# Antibody substitutions against a Micrococcales nucleotidyl transferase

The target is a polymerase nucleotidyl transferase domain-containing protein from Micrococcales, possibly just one domain of it: MPRLAKLRANRARIHTIASGHGASNVRFFGSVARGDDGPGSDVDLLVDLDVHTRGLLPLAAMSDELSVLLDERVDVVASGALAREVLTSALSEAVPL

The starting binder is an antibody Fv: VH: QVQLQESGGDLVKPGGSLRLSCAASGFTFSDYSMNWVRQAPGKGLEWLSSINSGGSITNYADSVKGRFTISRDNAKNSLYLQMNSLRAEDTAVYYCARDNTPGGGFYYLDYWGQGTLVTVSS VL: QSALTQPPSASGSPGQSVTISCTGTSSDVRYGVHVSWYQQHPGKAPKLMIYEDSKRPSGVPDRFSGSKSGNTASLTVSGLQAEDEADYFCSSLKRTNQYVFGGGTKLTVL

Backbone model:
Amino acid sequence: MPRLAKLRANRARIHTIASGHGASNVRFFGSVARGDDGPGSDVDLLVDLDVHTRGLLPLAAMSDELSVLLDERVDVVASGALAREVLTSALSEAVPL
Amino acid sequence: QVQLQESGGDLVKPGGSLRLSCAASGFTFSDYSMNWVRQAPGKGLEWLSSINSGGSITNYADSVKGRFTISRDNAKNSLYLQMNSLRAEDTAVYYCARDNTPGGGFYYLDYWGQGTLVTVSS
Amino acid sequence: QSALTQPPSASGSPGQSVTISCTGTSSDVRYGVHVSWYQQHPGKAPKLMIYEDSKRPSGVPDRFSGSKSGNTASLTVSGLQAEDEADYFCSSLKRTNQYVFGGGTKLTVL
């Protein structure tokens, strides 16, 4: 199953996992959003999470749980953890899930 | 003064087990995520594991996942690393390090202990 | 094989400036996040020198400065002193939100 199709088929479960860790506004970006993902590509997800209060570990937990769910290498990134220029680039290609 | 003191480093044979401790003082330990980082002799730093302030979330480097277990006891202000199935390549100085949780991002380790040496040799 | 690449060595004379680079070189590195720098004297624990690319902790002299442009972070040590002779490591996030360290740069004060 294509990675984009896996994301859409599992939308409700992805949102449940994210909200369980205090994350919201789940989006995908990177190669899957551009449509140029290949073998070995990650699934890149962007979320809103208060990393100053909650830290990095909810992101690592979400990555692990979503990797099991999707049978893919999933990398979850918080919008508040990115340098401004990189956030702008990620947001320009990010697609709401 | 923030202080971190590792202990429990020893000489062990391959396949053996060892438990490291890190005693914390000078800050509210239960507010902070904690980490283990190691450094093989003459080599660079390798992050191994993190645990959140409450102990409910852990993360591991691939090199140690399944063999090492991070834990904490907030009542004792202590961090632990249980190391099983030890290999020669696990020989290193092991540091505990505090993540900067209050007021900062989680991308840096603001205080480190002095390290404890683990030697894995026949 | 660190996902962050540093030159293995750097040198300068007392009073000069030296810049150490740190470049994200692997698809596994989320280099778009902040970089930190650590100083390590022989036999000692690492000490945080720079966080969030360019910020200094209390007690770190302002002759240590950090910057980042694109996939490359830089640590500049100005007004070199003998005690600056040490190993310097950069750090950032690898994919799946794990810390990664550069391989380290040995700074020699001539």
């Amino acid at each position: 199953m294509p990675r984009l199709a896996k994301l859409r088929a599992n939308r409700a479960r992805i949102h449940t996992i994210a909200s369980g860790h205090g994350a919201s506004n789940v989006r995908f970006f990177g190669s899957v959003a551009r449509g140029d993902d290949g073998p070995g590509s990650d699934v890149d997800l962007l979320v809103d999470l208060d990393v100053h209060t909650r830290g990095l570990l909810p992101l690592a937990a979400m990555s692990d749980e979503l990797s099991v769910l999707l049978d893919e290498r999933v990398d979850v990134v918080a919008s508040g953890a990115l340098a401004r220029e990189v956030l702008t680039s990620a947001l320009s290609e990010a697609v709401p899930l | 003064q923030v202080q971190l003191q590792e202990s429990g480093g020893d000489l062990v044979k391959p396949g053996g087990s060892l438990r490291l401790s890190c005693a914390a003082s000078g800050f509210t330990f239960s507010d902070y995520s904690m980490n283990w980082v190691r450094q093989a002799p003459g080599k660079g730093l390798e992050w191994l594991s993190s645990i959140n302030s409450g102990g409910s979330i852990t993360n591991y480097a691939d090199s140690v996942k399944g063999r090492f277990t991070i834990s904490r006891d907030n009542a004792k202000n202590s961090l632990y690393l249980q190391m099983n199935s030890l290999r020669a390549e696990d020989t290193a100085v092991y540091y505990c390090a505090r993540d900067n949780t209050p007021g900062g991002g989680f991308y840096y380790l603001d205080y480190w202990g002095q390290g404890t040496l683990v030697t894995v040799s026949s | 094989q660190s996902a962050l690449t540093q030159p293995p060595s750097a040198s300068g004379s007392p009073g000069q400036s030296v810049t150490i680079s740190c470049t994200g070189t692997s698809s596994d590195v989320r280099y778009g996040v902040h970089v930190s720098w650590y100083q390590q004297h022989p036999g000692k624990a690492p000490k945080l020198m720079i966080y969030e690319d360019s910020k200094r902790p209390s007690g770190v002299p302002d002759r240590f400065s950090g910057s980042k442009s694109g996939n490359t972070a830089s640590l500049t040590v100005s007004g070199l002193q003998a005690e600056d002779e040490a190993d310097y490591f950069c750090s950032s996030l690898k994919r799946t939100n794990q810390y990664v360290f550069g391989g380290g740069t040995k700074l020699t004060v001539l």

The site includes a largely helical stretch from Val51 to Asp64, an acidic patch of Asp42, Asp44 and Asp75, and residues between Val76 and Val86. Antibody residues are marked VH or VL and numbered sequentially along each chain; unmarked residues belong to the target. All structures and binding outcomes here are computed predictions, not experimental measurements.

## 1. VH S33D

VH Ser33, in CDR-H1, only grazes Leu57. What does aspartate do here?

Prediction: The substitution is predicted to improve binding, and this mutant becomes the incumbent, the design that later mutants build on. VH Asp33 lightly touches Arg54, Gly55 and Leu57. No salt bridge appears, but attraction to Arg54 may help.

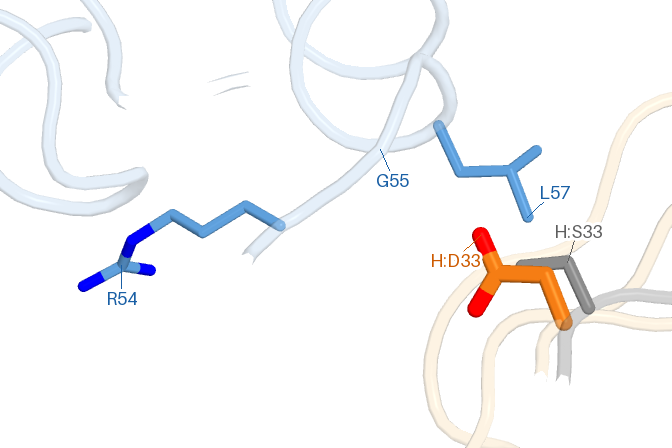
VH S33D near Arg54, Gly55 and Leu57, with the old side chain gray, the new one orange and target residues blue. Throughout, dashed lines are the polar contacts of just the one model drawn; the discussion ignores those that don't recur across predictions.

## 2. VH N100M and VL N97Y

VH Asn100 has no stable target contact; VL Asn97 rests against Leu59 and Ala60 and hydrogen-bonds to the Val76 backbone. Do larger side chains matter?

Prediction: The pair is predicted to be harmless, and the incumbent stays. VL Tyr97 keeps those contacts and adds Leu56. Losses may offset this: VH Asn59 leaves Ala60, VL Leu93 leaves Leu56, and VL Thr96 loses its backbone hydrogen bond to Asp75.

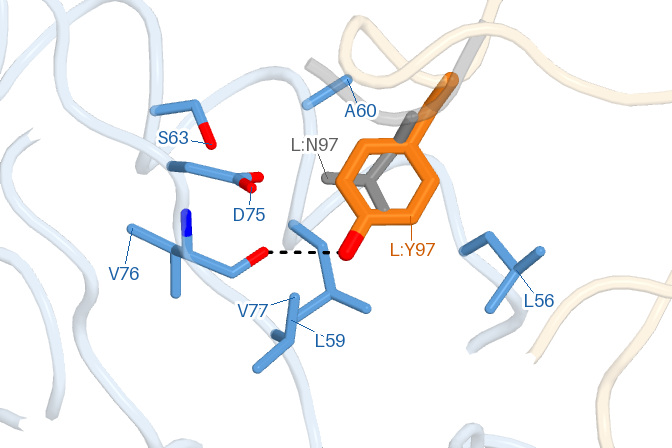
VL N97Y with Leu56, Leu59, Ala60 and Val76.

## 3. VH P102N and VL T96P

VH Pro102 brushes His52, while VL Thr96 contacts Ser63 and bonds through its backbone to Asp75. What follows from removing one proline and adding another?

Prediction: The predicted effect is negative. VH Asn102 has no lasting contact, VL Pro96 only skims Ala60 and Ser63, and VH Asn59 leaves Ala60. Proline lacks a backbone NH, which probably costs the Asp75 bond.

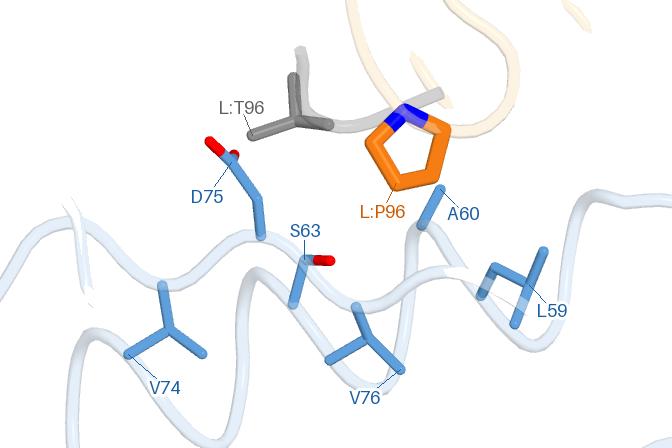
VL T96P with Ala60, Ser63 and Asp75.

## 4. VH T101S and VL R95G

VH Thr101 lies against Gly55, and VL Arg95 forms salt bridges with Asp42, Asp44 and Asp75. How do smaller residues fare?

Prediction: This mutant is predicted to bind much more weakly. VH Ser101 loses Gly55, and VL Gly95 hardly reaches Asp75. VL Thr96 trades its Asp75 bond for contacts with Val76 and Val77. Lost charge pairing is the likeliest cause.

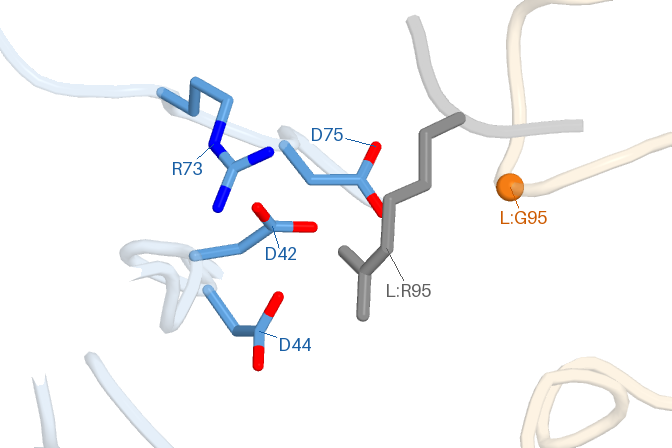
VL R95G with Asp42, Asp44, Arg73 and Asp75.

## 5. VH S50G/G105S/F106K and VL R30Y

VH Ser50 contacts Leu57, VH Gly105 grazes Val51 and His52, and VH Phe106 leans on His52. VL Arg30 pairs with Asp44 and Asp75 and touches Val77. What if all four change?

Prediction: The set is predicted to impair binding severely. VL Tyr30 merely brushes Val77, and VH Gly50 and VH Ser105 make only faint contacts, though VH Lys106 retains His52. Removing a positive charge from the acidic patch plausibly contributes.

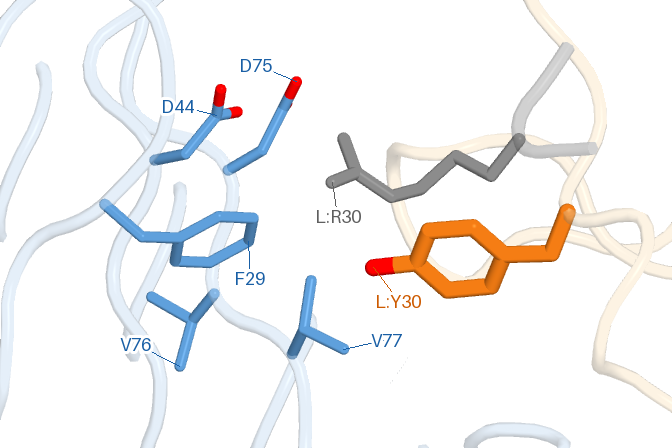
VL R30Y with Asp44, Asp75 and Val77.

## 6. VH I57F/P102N/G105Q/F106Q

VH Ile57 sits against Leu57 and Pro58, and the three CDR-H3 residues lie at or near His52. How does changing both loops affect binding?

Prediction: The predicted effect is strongly negative. The antibody cannot be placed reliably on the target, so contacts offer no explanation.

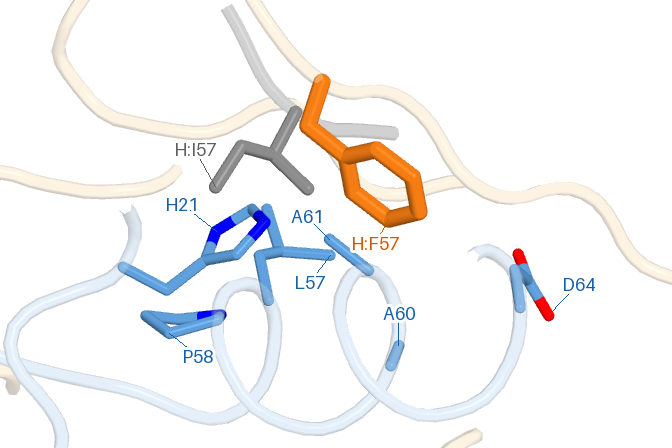
VH I57F with His21, Leu57, Pro58 and Ala61.

## 7. VH D33N/T58I/N59L/G104K

VH Asn59 contacts Ala60. The others touch only lightly: VH Asp33 near Arg54, VH Thr58 at Leu57, and VH Gly104 at Val51 and His52. What is the combined effect?

Prediction: The combination is predicted to be very harmful. VH Asn33 and VH Leu59 settle against Leu57, but VH Asn52 loses Leu57, VH Phe106 loses His52 and VL Leu93 loses Leu56. These losses, or the missing negative charge, may outweigh the new packing.

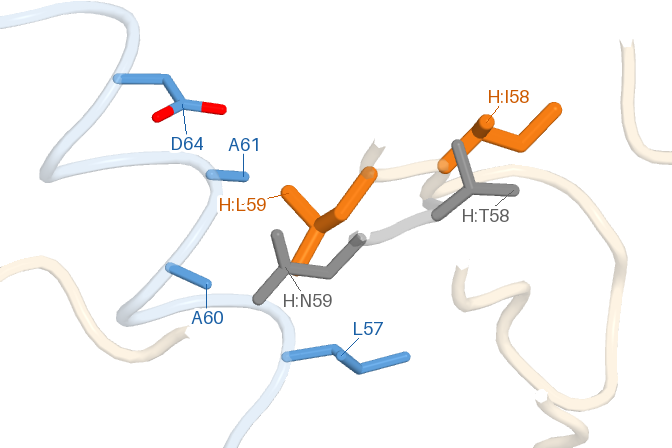
VH T58I/N59L with Leu57, Ala60, Ala61 and Asp64.

## 8. VH G105T and VL R95G

VH Gly105 skims Val51 and His52, and VL Arg95 engages the acidic patch. What happens with threonine and glycine in their places?

Prediction: Much weaker binding is predicted. VH Thr105 grazes His52, VL Gly95 has no stable contact, and VL Thr96 loses its Asp75 bond. Both mutants containing VL R95G fare badly, which implicates the lost arginine without isolating it.

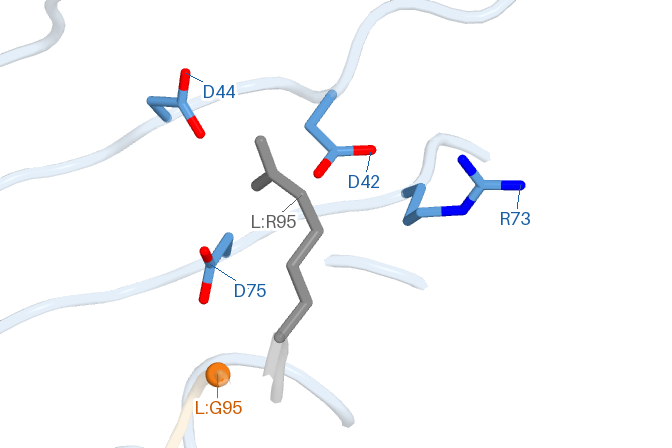
VL R95G beside Asp42, Asp44, Arg73 and Asp75.

## 9. VH I51N/I57Y

VH Ile51 scarcely meets Leu57, while VH Ile57 rests on Leu57 and Pro58. Do more polar residues suit CDR-H2?

Prediction: They are predicted to impair binding greatly. VH Tyr57 adds Ala61 and a hydrogen bond to His21, yet the antibody shifts and VH Phe106 leaves His52. The ring may be too bulky, or VH Asn51 may unsettle the loop.

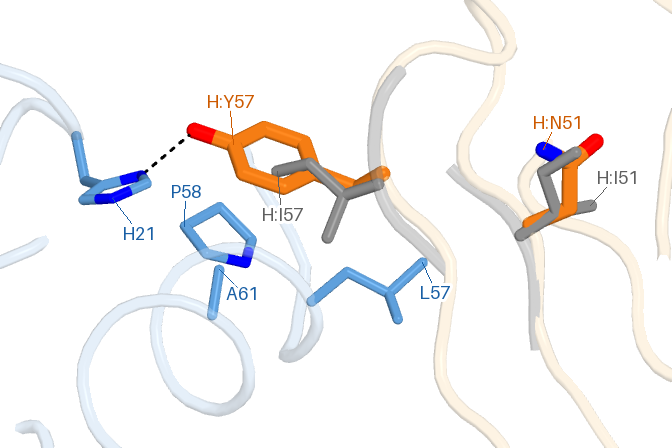
VH I51N/I57Y with His21, Leu57, Pro58 and Ala61.

## 10. VH T101P

VH Thr101 contacts Gly55. What does proline do at this CDR-H3 position?

Prediction: The substitution is predicted to be harmful. The Gly55 contact disappears, although VH Gly103 gains a backbone hydrogen bond with His52. Proline probably reshapes the loop at the expense of useful packing.

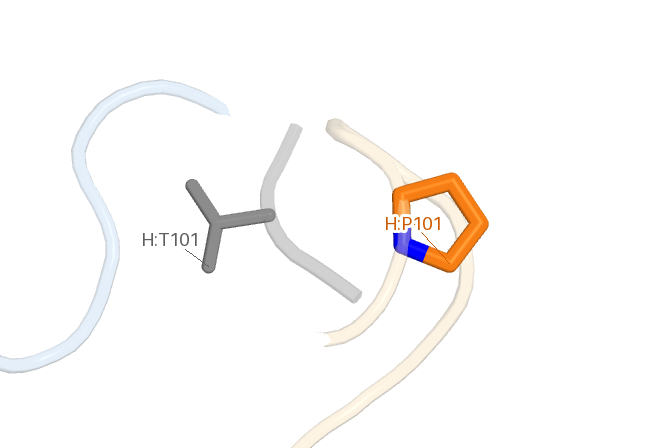
VH T101P, with the old binder laid onto the new pose and no target residue close enough to draw.

## 11. VH Y107R and VL G32P

VH Tyr107 lies against Leu56 and Ala81 and hydrogen-bonds to the Ala81 backbone. VL Gly32 shares a backbone hydrogen bond with Ala83. How do arginine and proline compare?

Prediction: This mutant is predicted to bind far more weakly, and no reliable complex emerges. A charge beside Leu56 or a constrained CDR-L1 backbone could be responsible.

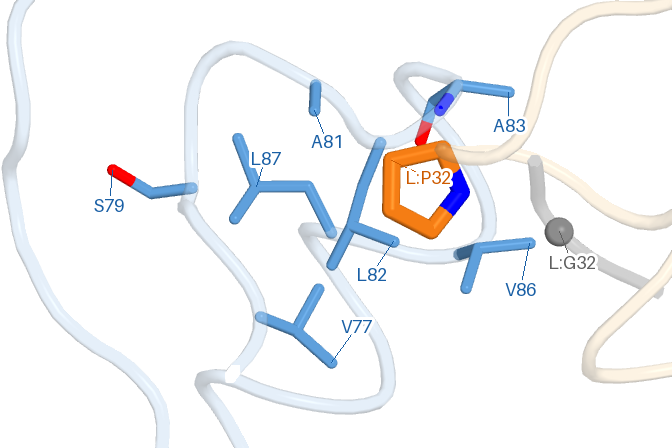
VL G32P laid onto the earlier design's pose, with Ala81, Leu82 and Ala83.

## 12. VH N59R and VL N97Y

VH Asn59 touches Ala60, and VL Asn97 meets Leu59, Ala60 and the Val76 backbone. What comes of replacing both asparagines?

Prediction: The predicted effect is positive, and both substitutions join the incumbent. VH Arg59 keeps Ala60 and forms a salt bridge with Asp64, while VL Tyr97 adds Leu56. Elsewhere, VH Ile57 gains Ala61 and VL Tyr31 gains Val86, but VL Arg95 loses Asp44. Since mutant 2 carries VL N97Y without benefit, the new salt bridge may matter, though neither substitution is tested alone.

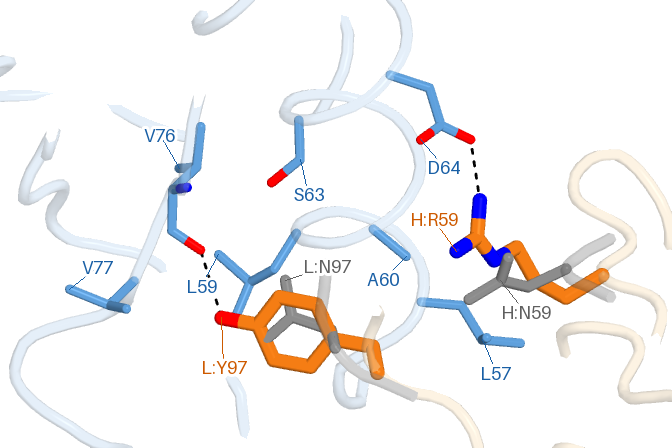
VH N59R and VL N97Y with Leu59, Ala60, Asp64 and Val76.

## 13. VH G103A and VL Y31G

VH Gly103 brushes His52, and VL Tyr31 leans on Val86. What if one gains a methyl group and the other loses its side chain?

Prediction: The predicted effect is neutral, so the incumbent stands. VH Ala103 still brushes His52, and VL Gly31 loses Val86, suggesting that this contact is dispensable.

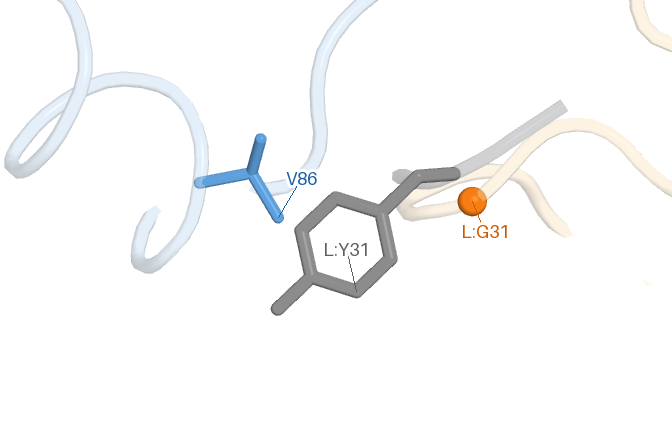
VL Y31G with Val86.

## 14. VH D99S and VL Y31F/H34R/Q98E

Of these residues, only VL Tyr31 holds a stable target contact, with Val86. Does replacing the four make a difference?

Prediction: This mutant is predicted to bind more tightly and becomes the incumbent. VL Phe31 lies against Val77, VL Arg34 grazes Ala81 and Leu82, and the other two remain without stable contacts. Phenylalanine suits a nonpolar valine, but the contacts do not reveal which substitution helps.

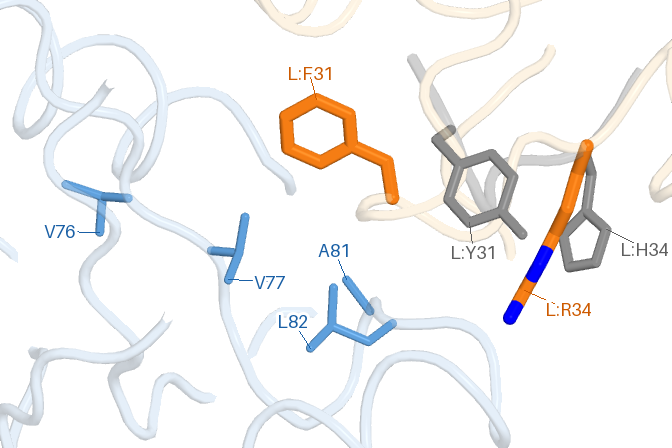
VL Y31F/H34R with Val77, Ala81 and Leu82, the old binder laid onto the new pose.

## 15. VH I57L

VH Ile57 now contacts Leu57, Pro58 and Ala61. How does its isomer perform?

Prediction: Predicted binding is essentially unchanged, and the incumbent keeps isoleucine. VH Leu57 meets the same residues, presumably because its size and hydrophobicity are similar.

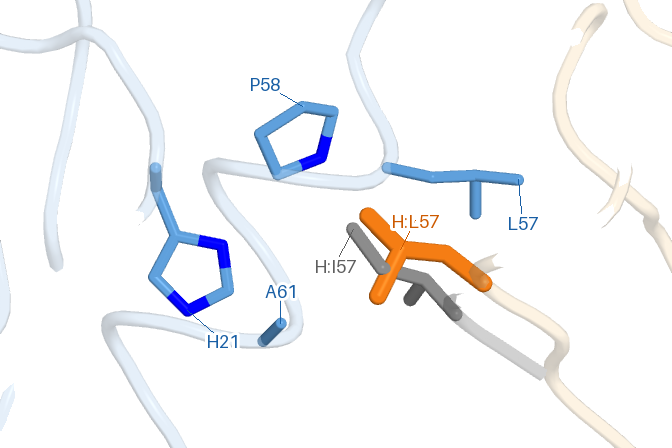
VH I57L with Leu57, Pro58 and Ala61.

## 16. VH D33S/N100M

VH Asp33 lightly touches Arg54, Gly55 and Leu57, while VH Asn100 has no lasting contact. What do serine and methionine bring?

Prediction: The pair is predicted to be very harmful. VH Ser33 grazes only Leu57, VH Met100 stays unengaged, and VL Gly32 regains its Ala83 bond. Mutants 1 and 2 point to the lost aspartate, although such faint contacts do not explain so large an effect.

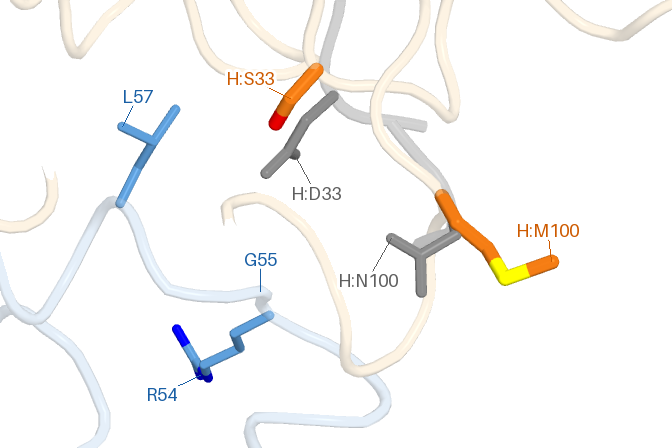
VH D33S/N100M with Arg54, Gly55 and Leu57.

## The final design and what the target wants

Mutant 14 is the best overall and is predicted to bind far more tightly than the start. It carries VH S33D/N59R/D99S and VL Y31F/H34R/N97Y/Q98E, and its interface is modelled with confidence.

Final sequence: VH: QVQLQESGGDLVKPGGSLRLSCAASGFTFSDYDMNWVRQAPGKGLEWLSSINSGGSITRYADSVKGRFTISRDNAKNSLYLQMNSLRAEDTAVYYCARSNTPGGGFYYLDYWGQGTLVTVSS VL: QSALTQPPSASGSPGQSVTISCTGTSSDVRFGVRVSWYQQHPGKAPKLMIYEDSKRPSGVPDRFSGSKSGNTASLTVSGLQAEDEADYFCSSLKRTYEYVFGGGTKLTVL

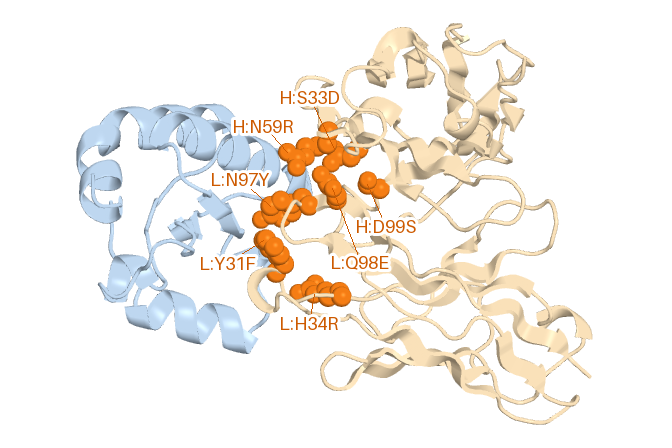
The final complex, with the target pale blue, the binder pale orange and side chains that differ from the start as orange spheres.

The predictions favor complementary charges: arginines at VL 30 and VL 95 for the acidic patch, arginine at VH 59 for Asp64, and aspartate at VH 33 near Arg54. Only the last is supported by a single substitution.

They also favor nonpolar packing, with isoleucine or leucine at VH 57 against Leu57, Pro58 and Ala61. The rings of VH Phe106, VH Tyr107 and VL Tyr97 gather around Leu56, and VL Phe31 covers Val77. The two tyrosines also hydrogen-bond to the target backbone, while the VH Gly104 backbone bonds to His52.

The predictions argue against proline at VH 101. Less certainly, because the substitutions come in groups, they disfavor proline at VL 32 or VL 96, aromatic rings at VH 57, and removing either arginine from the acidic patch.